# Side-chain substitutions in a minibinder against a bacterial cytochrome c5 family protein

The site on this bacterial cytochrome c5 family protein posed a problem of shape as much as polarity. Much of it consisted of glycine, alanine and proline, which offer backbone and small nonpolar surfaces but no side-chain hydrogen bonds. A binder had to cover these while accommodating the larger hydrophobic and polar residues among them.

Target sequence: MPKSGTELFDQACSACHGQGIGGAPRAGDKAAWRARIAQGKAMLYEHALKGFQGSAGLMPPKGGRTDAPDDLVKQAVDHMVQMAQ

Starting design: SPADNLNPAEKRLIVRWLRNMIRIYIRLMRRGEVAVAEVRMVLRTVRHILREVASVLSRRDVRELRRLIREMKREFRKLKRRRGVPDDDDDDN

The predicted pose of the binder on its target:
């Protein structure tokens, strides 16, 4: 089990968010994240925890780490938000 | 294409991610521990991602992942039958 949101990101979320695979907004891409951040962290957390089907692509629940506790997934979201600010 | 920018380590991570996702969901379906809607979403996702990255992965990895996806589709059909759900939404077009 990853010990932090950064570690969870590196082990799982970066498969898609690293280079924007599957329509995922690329980590560190401030323009792609601006509209998503404007929707609020509660929305970002819900999408990460439950999965999200958008016009650009699909994100599976918890980025595929369904064994990860919700708090760790939220920390990974926070990591990506911090990279995009 | 974002796939064209993948380095070898990123390719290995994506292959590992896809393999693990497919195997986890095959197991969940066999145990009856997952909703049909969740499997449908994950199956669409793994198929889409593989379609995007297949041209930059090794032929061996693509063959493995396609085999796993076929197994996942078979298990999904069984799950839908056990739950009384029509199985016409999991086929390739």
């Amino acid at each position: 089990m990853p010990k932090s949101g950064t570690e969870l990101f590196d082990q799982a979320c970066s498969a898609c968010h690293g280079q924007g695979i599957g329509g995922a907004p690329r980590a560190g891409d401030k323009a792609a994240w601006r509209a998503r951040i404007a929707q609020g962290k509660a929305m970002l957390y819900e999408h990460a925890l439950k999965g999200f089907q958008g016009s650009a692509g699909l994100m599976p629940p918890k980025g595929g780490r369904t064994d990860a506790p919700d708090d760790l997934v939220k920390q990974a979201v926070d990591h990506m938000v911090q990279m995009a600010q | 294409s974002p796939a064209d920018n993948l380095n070898p380590a990123e390719k290995r991570l994506i292959v590992r991610w896809l393999r693990n996702m497919i195997r986890i969901y095959i197991r969940l379906m066999r145990r009856g521990e997952v909703a049909v809607a969740e499997v449908r979403m994950v199956l669409r996702t793994v198929r889409h991602i593989l379609r995007e990255v297949a041209s930059v992965l090794s032929r061996r990895d693509v063959r493995e992942l396609r085999r796993l996806i076929r197994e996942m589709k078979r298990e999904f059909r069984k799950l839908k039958r056990r739950r009384g759900v029509p199985d016409d939404d999991d086929d390739d077009n």

The 93-residue binder met the target mainly through its first and second helices. All structures and binding effects were computed, and none was measured. Each mutant was made from the best design available at that point, called the working design, and compared with it.

## 1. L13R

The L13R substitution was predicted to spare affinity for the target. Leu13, in the binder's first helix, had packed against target Ser14 and Ala15. The mutant could not be placed on the target with confidence, so the contacts of arginine were unknown and its apparent tolerance was doubtful. Leucine was retained.

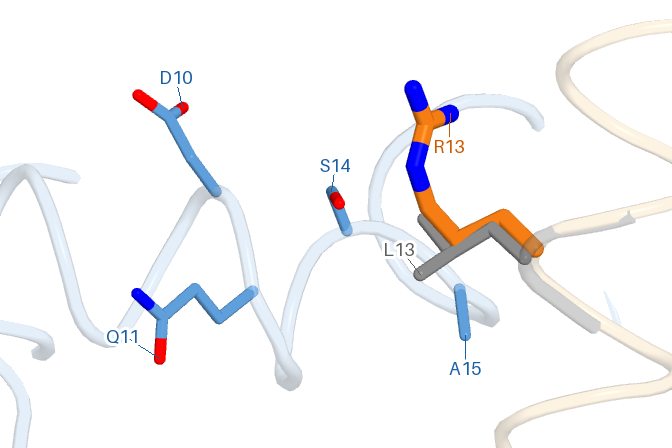
L13R is shown beside target Asp10, Gln11, Ser14 and Ala15, with the old side chain gray, the new one orange and target residues blue. These views use one predicted model apiece and draw its polar contacts as dashes; the description keeps to bonds found in a majority of the models.

## 2. H48R

The H48R mutant was no different from the working design in predicted binding. Like histidine, arginine at this second-helix position rested on target Gly22, and it also hydrogen-bonded to the backbone of target Ala56. Binder Met41 gained packing on target Leu58, while binder Thr45 and Glu52 lost theirs on target Pro60 and Ile21, respectively. These changes may have cancelled, and histidine was kept.

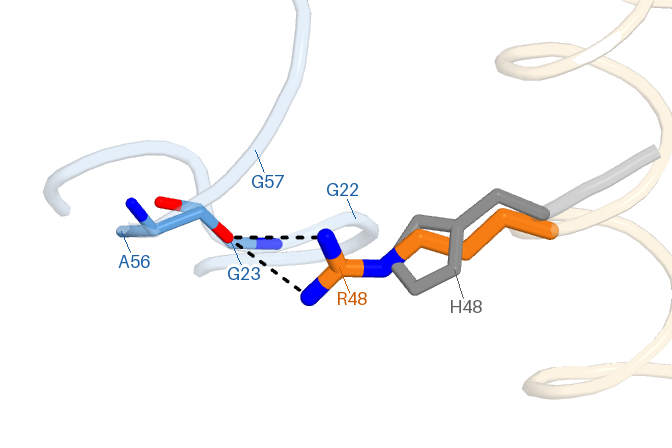
H48R is shown with target Gly22, Gly23, Ala56 and Gly57.

## 3. W17Y

Compared with the working design, W17Y was predicted to preserve affinity. Trp17, in the binder's first helix, had covered target Ala12, Ala15, Pro60 and Gly63 and hydrogen-bonded to the Gly63 backbone. Tyrosine kept that bond and the packing on Ala15 and Gly63, and binder Ile49 picked up target Cys16. A smaller aromatic with a hydrogen-bond donor apparently sufficed in this background, but it was not adopted.

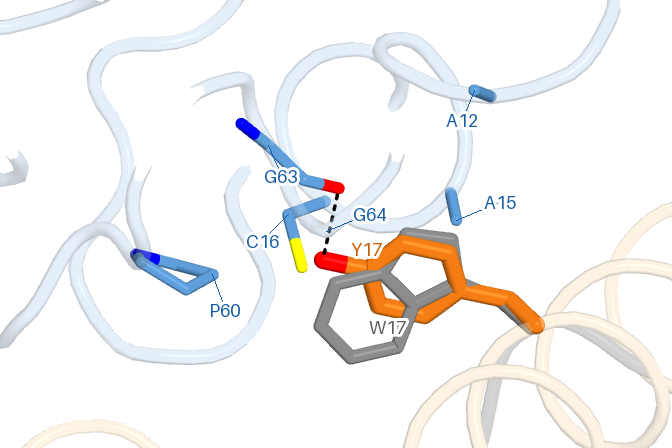
W17Y is shown with target Ala12, Ala15, Cys16, Pro60, Gly63 and Gly64.

## 4. T45I

The T45I substitution greatly boosted predicted affinity. Thr45, in the binder's second helix, had packed only on target Pro60, whereas isoleucine also reached Leu58 and Met59. Binder Trp17, Met41 and His48 gained contacts with target Cys16, Gln53 and Leu58, respectively. Isoleucine keeps the branching of threonine but replaces its hydroxyl with a larger hydrocarbon group, which probably suited this nonpolar patch and seated the neighboring side chains more closely. This mutant became the working design.

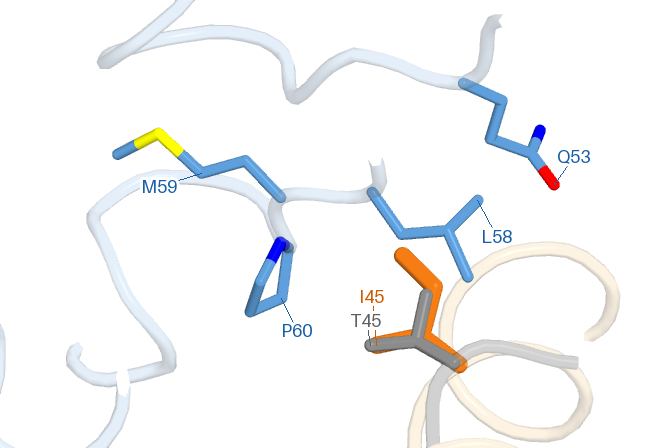
T45I is shown with target Gln53, Leu58, Met59 and Pro60.

## 5. E10K/E52M

The E10K/E52M mutant was predicted to be a much weaker binder than the working design. In the binder's first helix, Glu10 had hydrogen-bonded to and packed on target Gln19. In the second, Glu52 had lain against target Ile21 and bonded to the Gly22 backbone. No reliable binding mode emerged for the mutant. Loss of these polar anchors was a plausible cause, although their effects could not be separated. The pair was discarded.

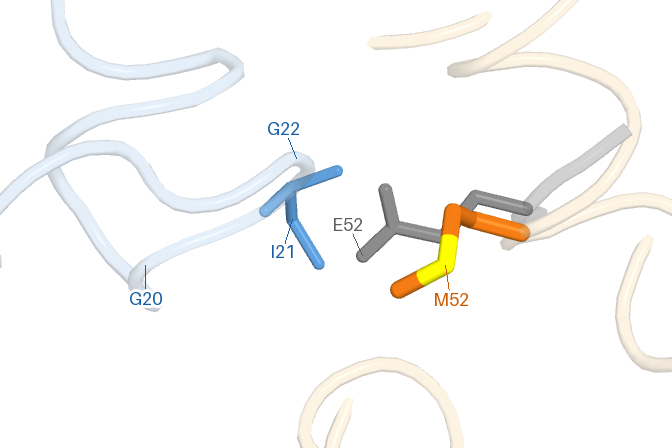
E52M is shown with target Gly20, Ile21 and Gly22.

## 6. E10R/E38K

Relative to the working design, E10R/E38K was predicted to reduce affinity sharply. Binder Arg10 gave up target Gln19 and bonded to the backbone of target Ser14 instead. Lys38, in the binder's second helix, packed on target Pro61 as glutamate had, and binder Pro2 gained target Gly20. The lost Gln19 interaction was a candidate explanation, but either charge reversal could have contributed. Both glutamates were retained.

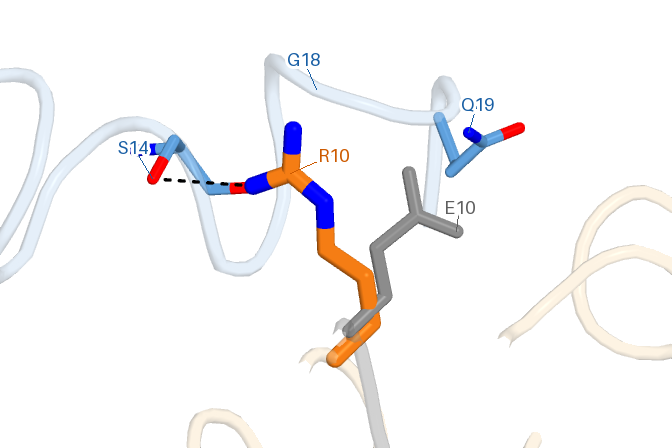
E10R is shown with target Ser14, Gly18 and Gln19.

## 7. A3M/E38D

The A3M/E38D substitutions compromised predicted affinity. Methionine in the binder's N-terminal loop only grazed target Ile21, as alanine had. Asp38 lost the contact with target Pro61, perhaps because it is a methylene shorter than glutamate. Binder Glu52 and Val53 also lost their packing on target Ile21, so the penalty could not be assigned to one site. Neither change was kept.

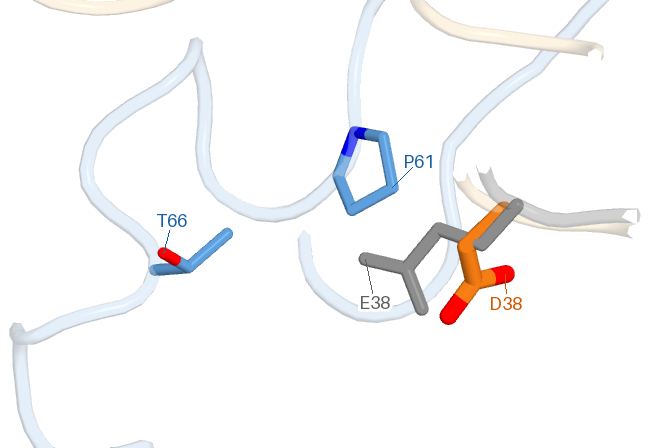
E38D is shown with target Pro61 and Thr66.

## 8. L28E/E38L

The L28E/E38L mutant was a weaker binder than the working design in the predictions. Leu28, in the binder's first helix, had brushed target Thr66, and glutamate made no stable contact there. Leu38 still packed on target Pro61, so reaching that proline did not by itself preserve predicted affinity. Binder Trp17, Met41 and His48 lost target Cys16, Gly51 and Leu58, respectively, suggesting a looser overall fit. The mutant was set aside.

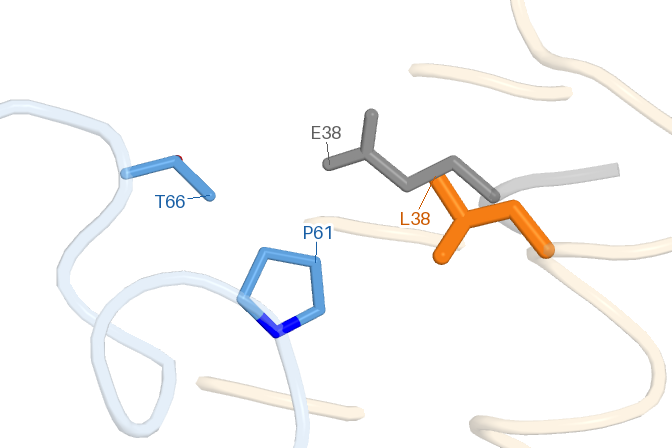
E38L is shown with target Pro61 and Thr66.

## 9. W17Y/M21Y

Compared with the working design, W17Y/M21Y was predicted to reduce affinity severely. Binder Met21, a helical turn from Trp17, had packed on target Pro60 and Gly64, and the mutant had no dependable placement. Because W17Y alone had been tolerated, a rigid ring at position 21 may have fitted less well than flexible methionine. That earlier result predated T45I, however, so the attribution remained tentative. Both original residues stayed.

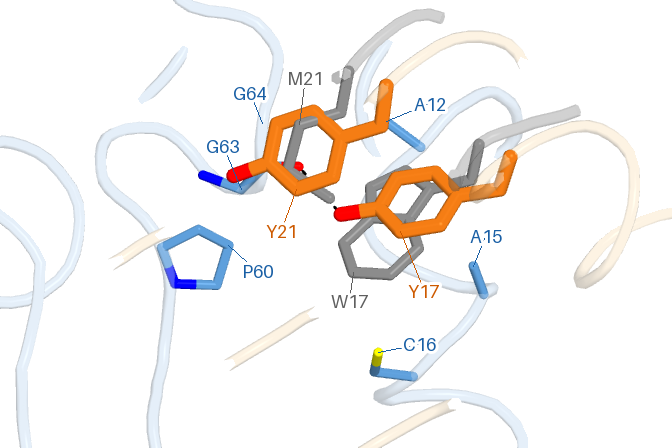
W17Y/M21Y is shown with target Ala12, Ala15, Cys16, Pro60, Gly63 and Gly64.

## 10. W17M

The W17M substitution lowered predicted affinity. Methionine kept only target Ala15, losing Ala12, Cys16, Pro60 and Gly63 along with the backbone hydrogen bond. Binder Ile45 exchanged target Met59 for Gln53. Together with the tyrosine result, this suggested that position 17 needed more than hydrophobicity, probably a flat ring bearing a donor. Tryptophan was retained.

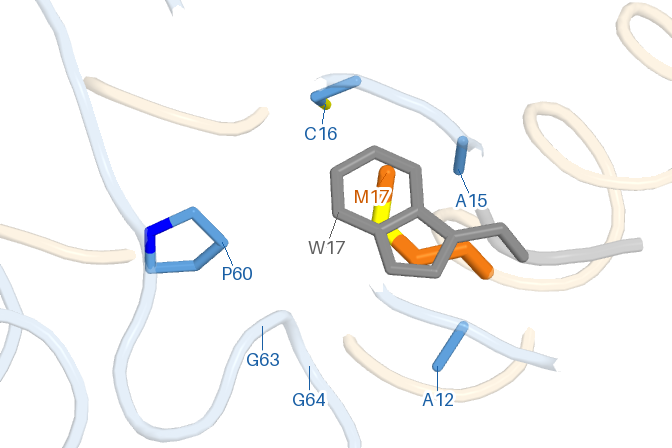
W17M is shown with target Ala12, Ala15, Cys16, Pro60, Gly63 and Gly64.

## 11. I14L/I24R

The I14L/I24R mutant was predicted to be a stronger binder than the working design. Both positions lay in the binder's first helix, and Leu14 packed on target Ala15 as isoleucine had. Ile24 had only skimmed target Gly64, Thr66 and Asp67. Arginine formed a salt bridge with Asp67 and a hydrogen bond to the Gly64 backbone, although it approached the like charge of target Arg65. Binder Ile49 lost its contact with target Ile21.

The longer side chain at position 24 may have engaged this loop better, but neither substitution was tested alone. Both were carried forward.

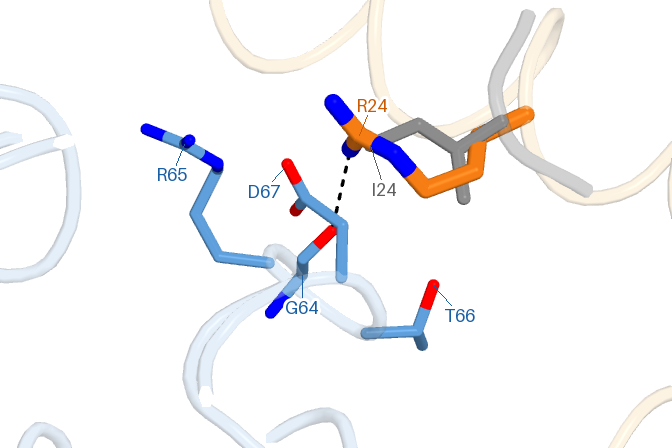
I24R is shown with target Gly64, Arg65, Thr66 and Asp67.

## 12. W17M/I45T

Against the working design, W17M/I45T was predicted to reduce affinity greatly. Binder Met17 again contacted only target Ala15. Thr45 kept target Leu58 and Pro60 but lost Gln53 and Met59. Binder Met41 also lost target Gln53, while His48 gained target Gly22. The large penalty agreed with the single substitutions, which had favored tryptophan over methionine and isoleucine over threonine. The pair was rejected.

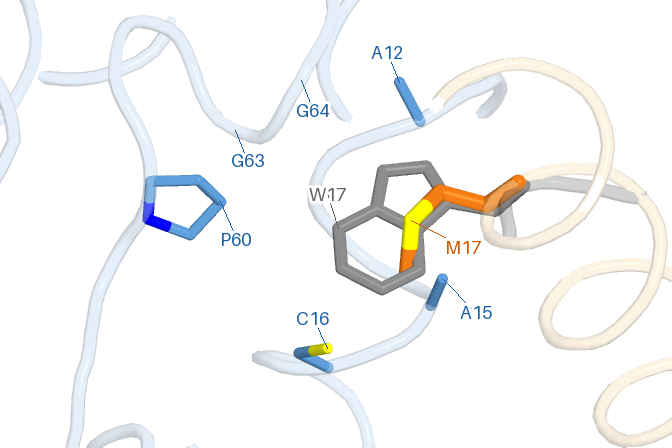
The W17M substitution of this mutant is shown with target Ala12, Ala15, Cys16, Pro60, Gly63 and Gly64.

## 13. W17R/M21F

The W17R/M21F substitutions severely compromised predicted affinity. They replaced the binder side chains that together covered target Pro60, Gly63 and Gly64, and the resulting complex was too uncertain for contacts to be assigned. A charge on this largely nonpolar surface, a ring at position 21, or both may have been responsible. The working design was unchanged.

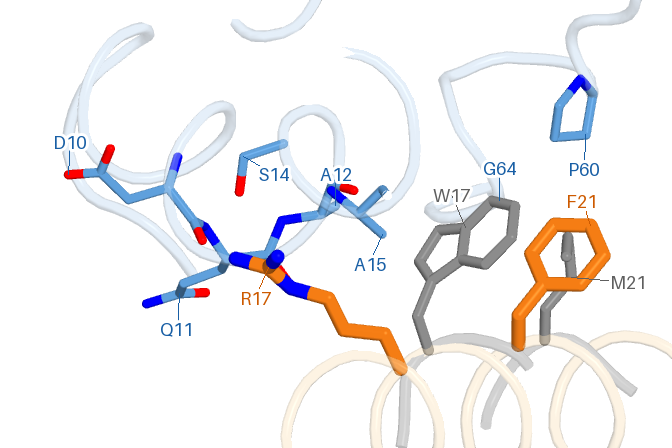
W17R/M21F is laid onto the earlier design's pose, with target Asp10, Gln11, Ala12, Ser14, Ala15, Pro60 and Gly64.

## 14. R24K/E52Y

The R24K/E52Y mutant was predicted to bind much more weakly than the working design. Binder Lys24 hydrogen-bonded to target Thr66 and the Gly64 backbone but lacked the Asp67 salt bridge. Tyr52 packed on target Ile21 and Gly22 without the backbone bond made by glutamate.

Elsewhere, binder His48 packed on and bonded to target Gly22, Ile49 gained target Cys16, and Tyr25 lost target Thr66. The new contacts evidently did not compensate, though the responsible substitution was not identified. Neither was kept.

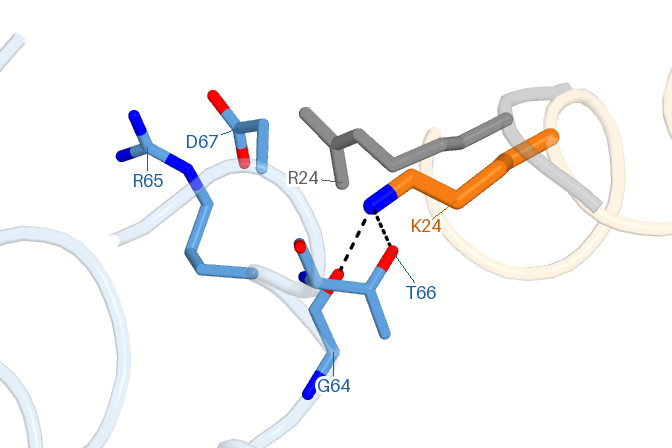
R24K is shown with target Gly64, Arg65, Thr66 and Asp67.

## 15. V46A/D87N

Compared with the working design, V46A/D87N was predicted to enhance affinity. Neither binder position, 46 in the second helix or 87 in the C-terminal loop, made a stable target contact before or after. Binder Leu28 now packed on target Thr66, and Ile49 regained target Ile21. A small adjustment of the helices was possible, but direct contacts did not explain the gain. This mutant became the working design.

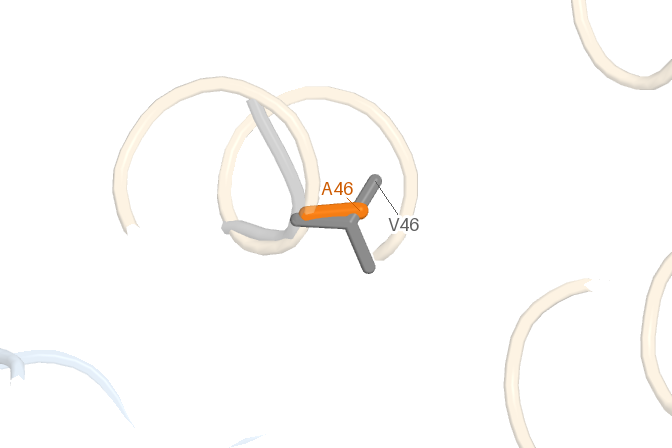
V46A is shown, with no target residue close enough to be drawn.

## 16. I45F

The I45F substitution weakened predicted affinity. Phenylalanine kept target Leu58 and Pro60 but lost Met59. The binder's first-helix contacts also shifted: Leu13 and Leu14 left target Ala15 for Gln11 and Ile21, respectively, and Trp17 lost target Pro60. With threonine apparently too small or polar and phenylalanine probably too bulky, the patch seemed to suit a medium aliphatic side chain. Isoleucine was retained.

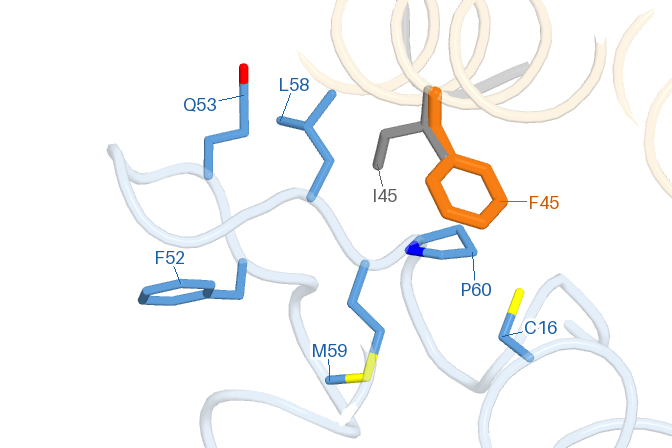
I45F is shown with target Cys16, Phe52, Gln53, Leu58, Met59 and Pro60.

## 17. R24M

The R24M mutant was indistinguishable from the working design in predicted binding. Methionine packed on target Thr66, giving up both the salt bridge to target Asp67 and the like-charge approach to Arg65. Binder Leu28 lost its own Thr66 contact. The salt bridge was therefore dispensable here, perhaps because nearby repulsion had offset it or new packing replaced it. Arginine stayed.

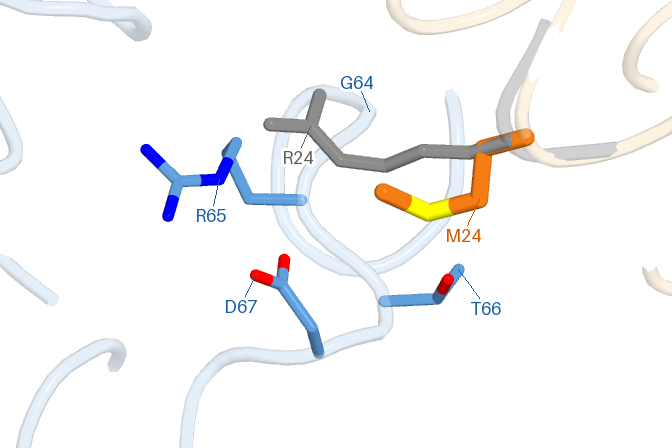
R24M is shown with target Gly64, Arg65, Thr66 and Asp67.

## 18. E52F

Relative to the working design, E52F was predicted to reduce affinity. Phenylalanine packed on target Ile21 and Gly22 but could not form glutamate's hydrogen bond to the Gly22 backbone. Binder Val53 lost target Ile21, and new bonds from binder Arg44 to target Gln53 and from His48 to the target Gly22 backbone did not compensate. In line with the methionine and tyrosine mutants, this single substitution suggested that a carboxylate suited the exposed backbone better than added packing. Glutamate was kept.

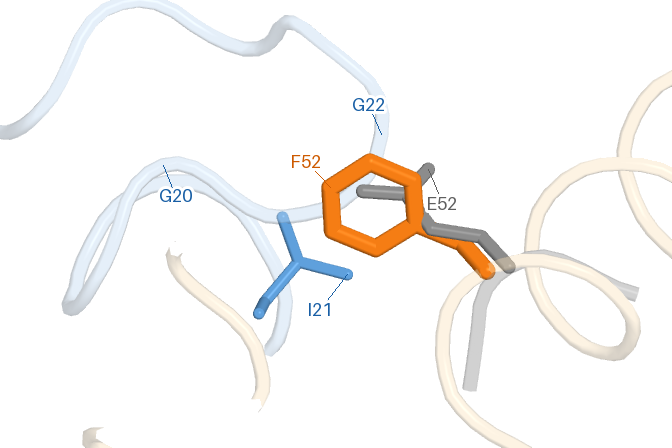
E52F is shown with target Gly20, Ile21 and Gly22.

## Final design

The best design was mutant 15, which carried I14L/I24R/T45I/V46A/D87N relative to the start. Its interface was modelled with confidence, and its predicted binding was far stronger than that of the starting design.

Final sequence: SPADNLNPAEKRLLVRWLRNMIRRYIRLMRRGEVAVAEVRMVLRIARHILREVASVLSRRDVRELRRLIREMKREFRKLKRRRGVPNDDDDDN

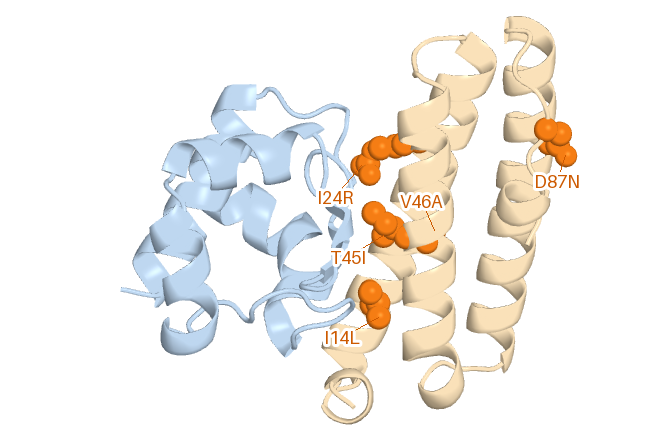
The whole final complex is shown with the target pale blue, the binder pale orange and the side chains that differ from the start as orange spheres.

## What the predictions favored

The predictions favored a well-fitted nonpolar center. Binder position 45 did best with isoleucine against target Leu58, Met59 and Pro60. Position 17 called for an aromatic donor, with tryptophan spanning target Ala15, Pro60 and Gly63 and bonding to the Gly63 backbone. Methionine beside it at position 21 was favored over aromatics, although only paired substitutions tested this.

Around that center, the predictions favored binder Glu52 at the target Gly22 backbone and, on evidence from pairs alone, Glu10 at target Gln19 and Glu38 at target Pro61. Binder position 24 accepted arginine or methionine, so it did not require a charge.

The changes to avoid, according to these predictions, were threonine or phenylalanine at binder position 45, nonaromatic residues at 17, and hydrophobic replacements for Glu52. Rings at 21 and positive charges at 10 also warranted caution, having appeared only in mutants predicted to bind much more weakly.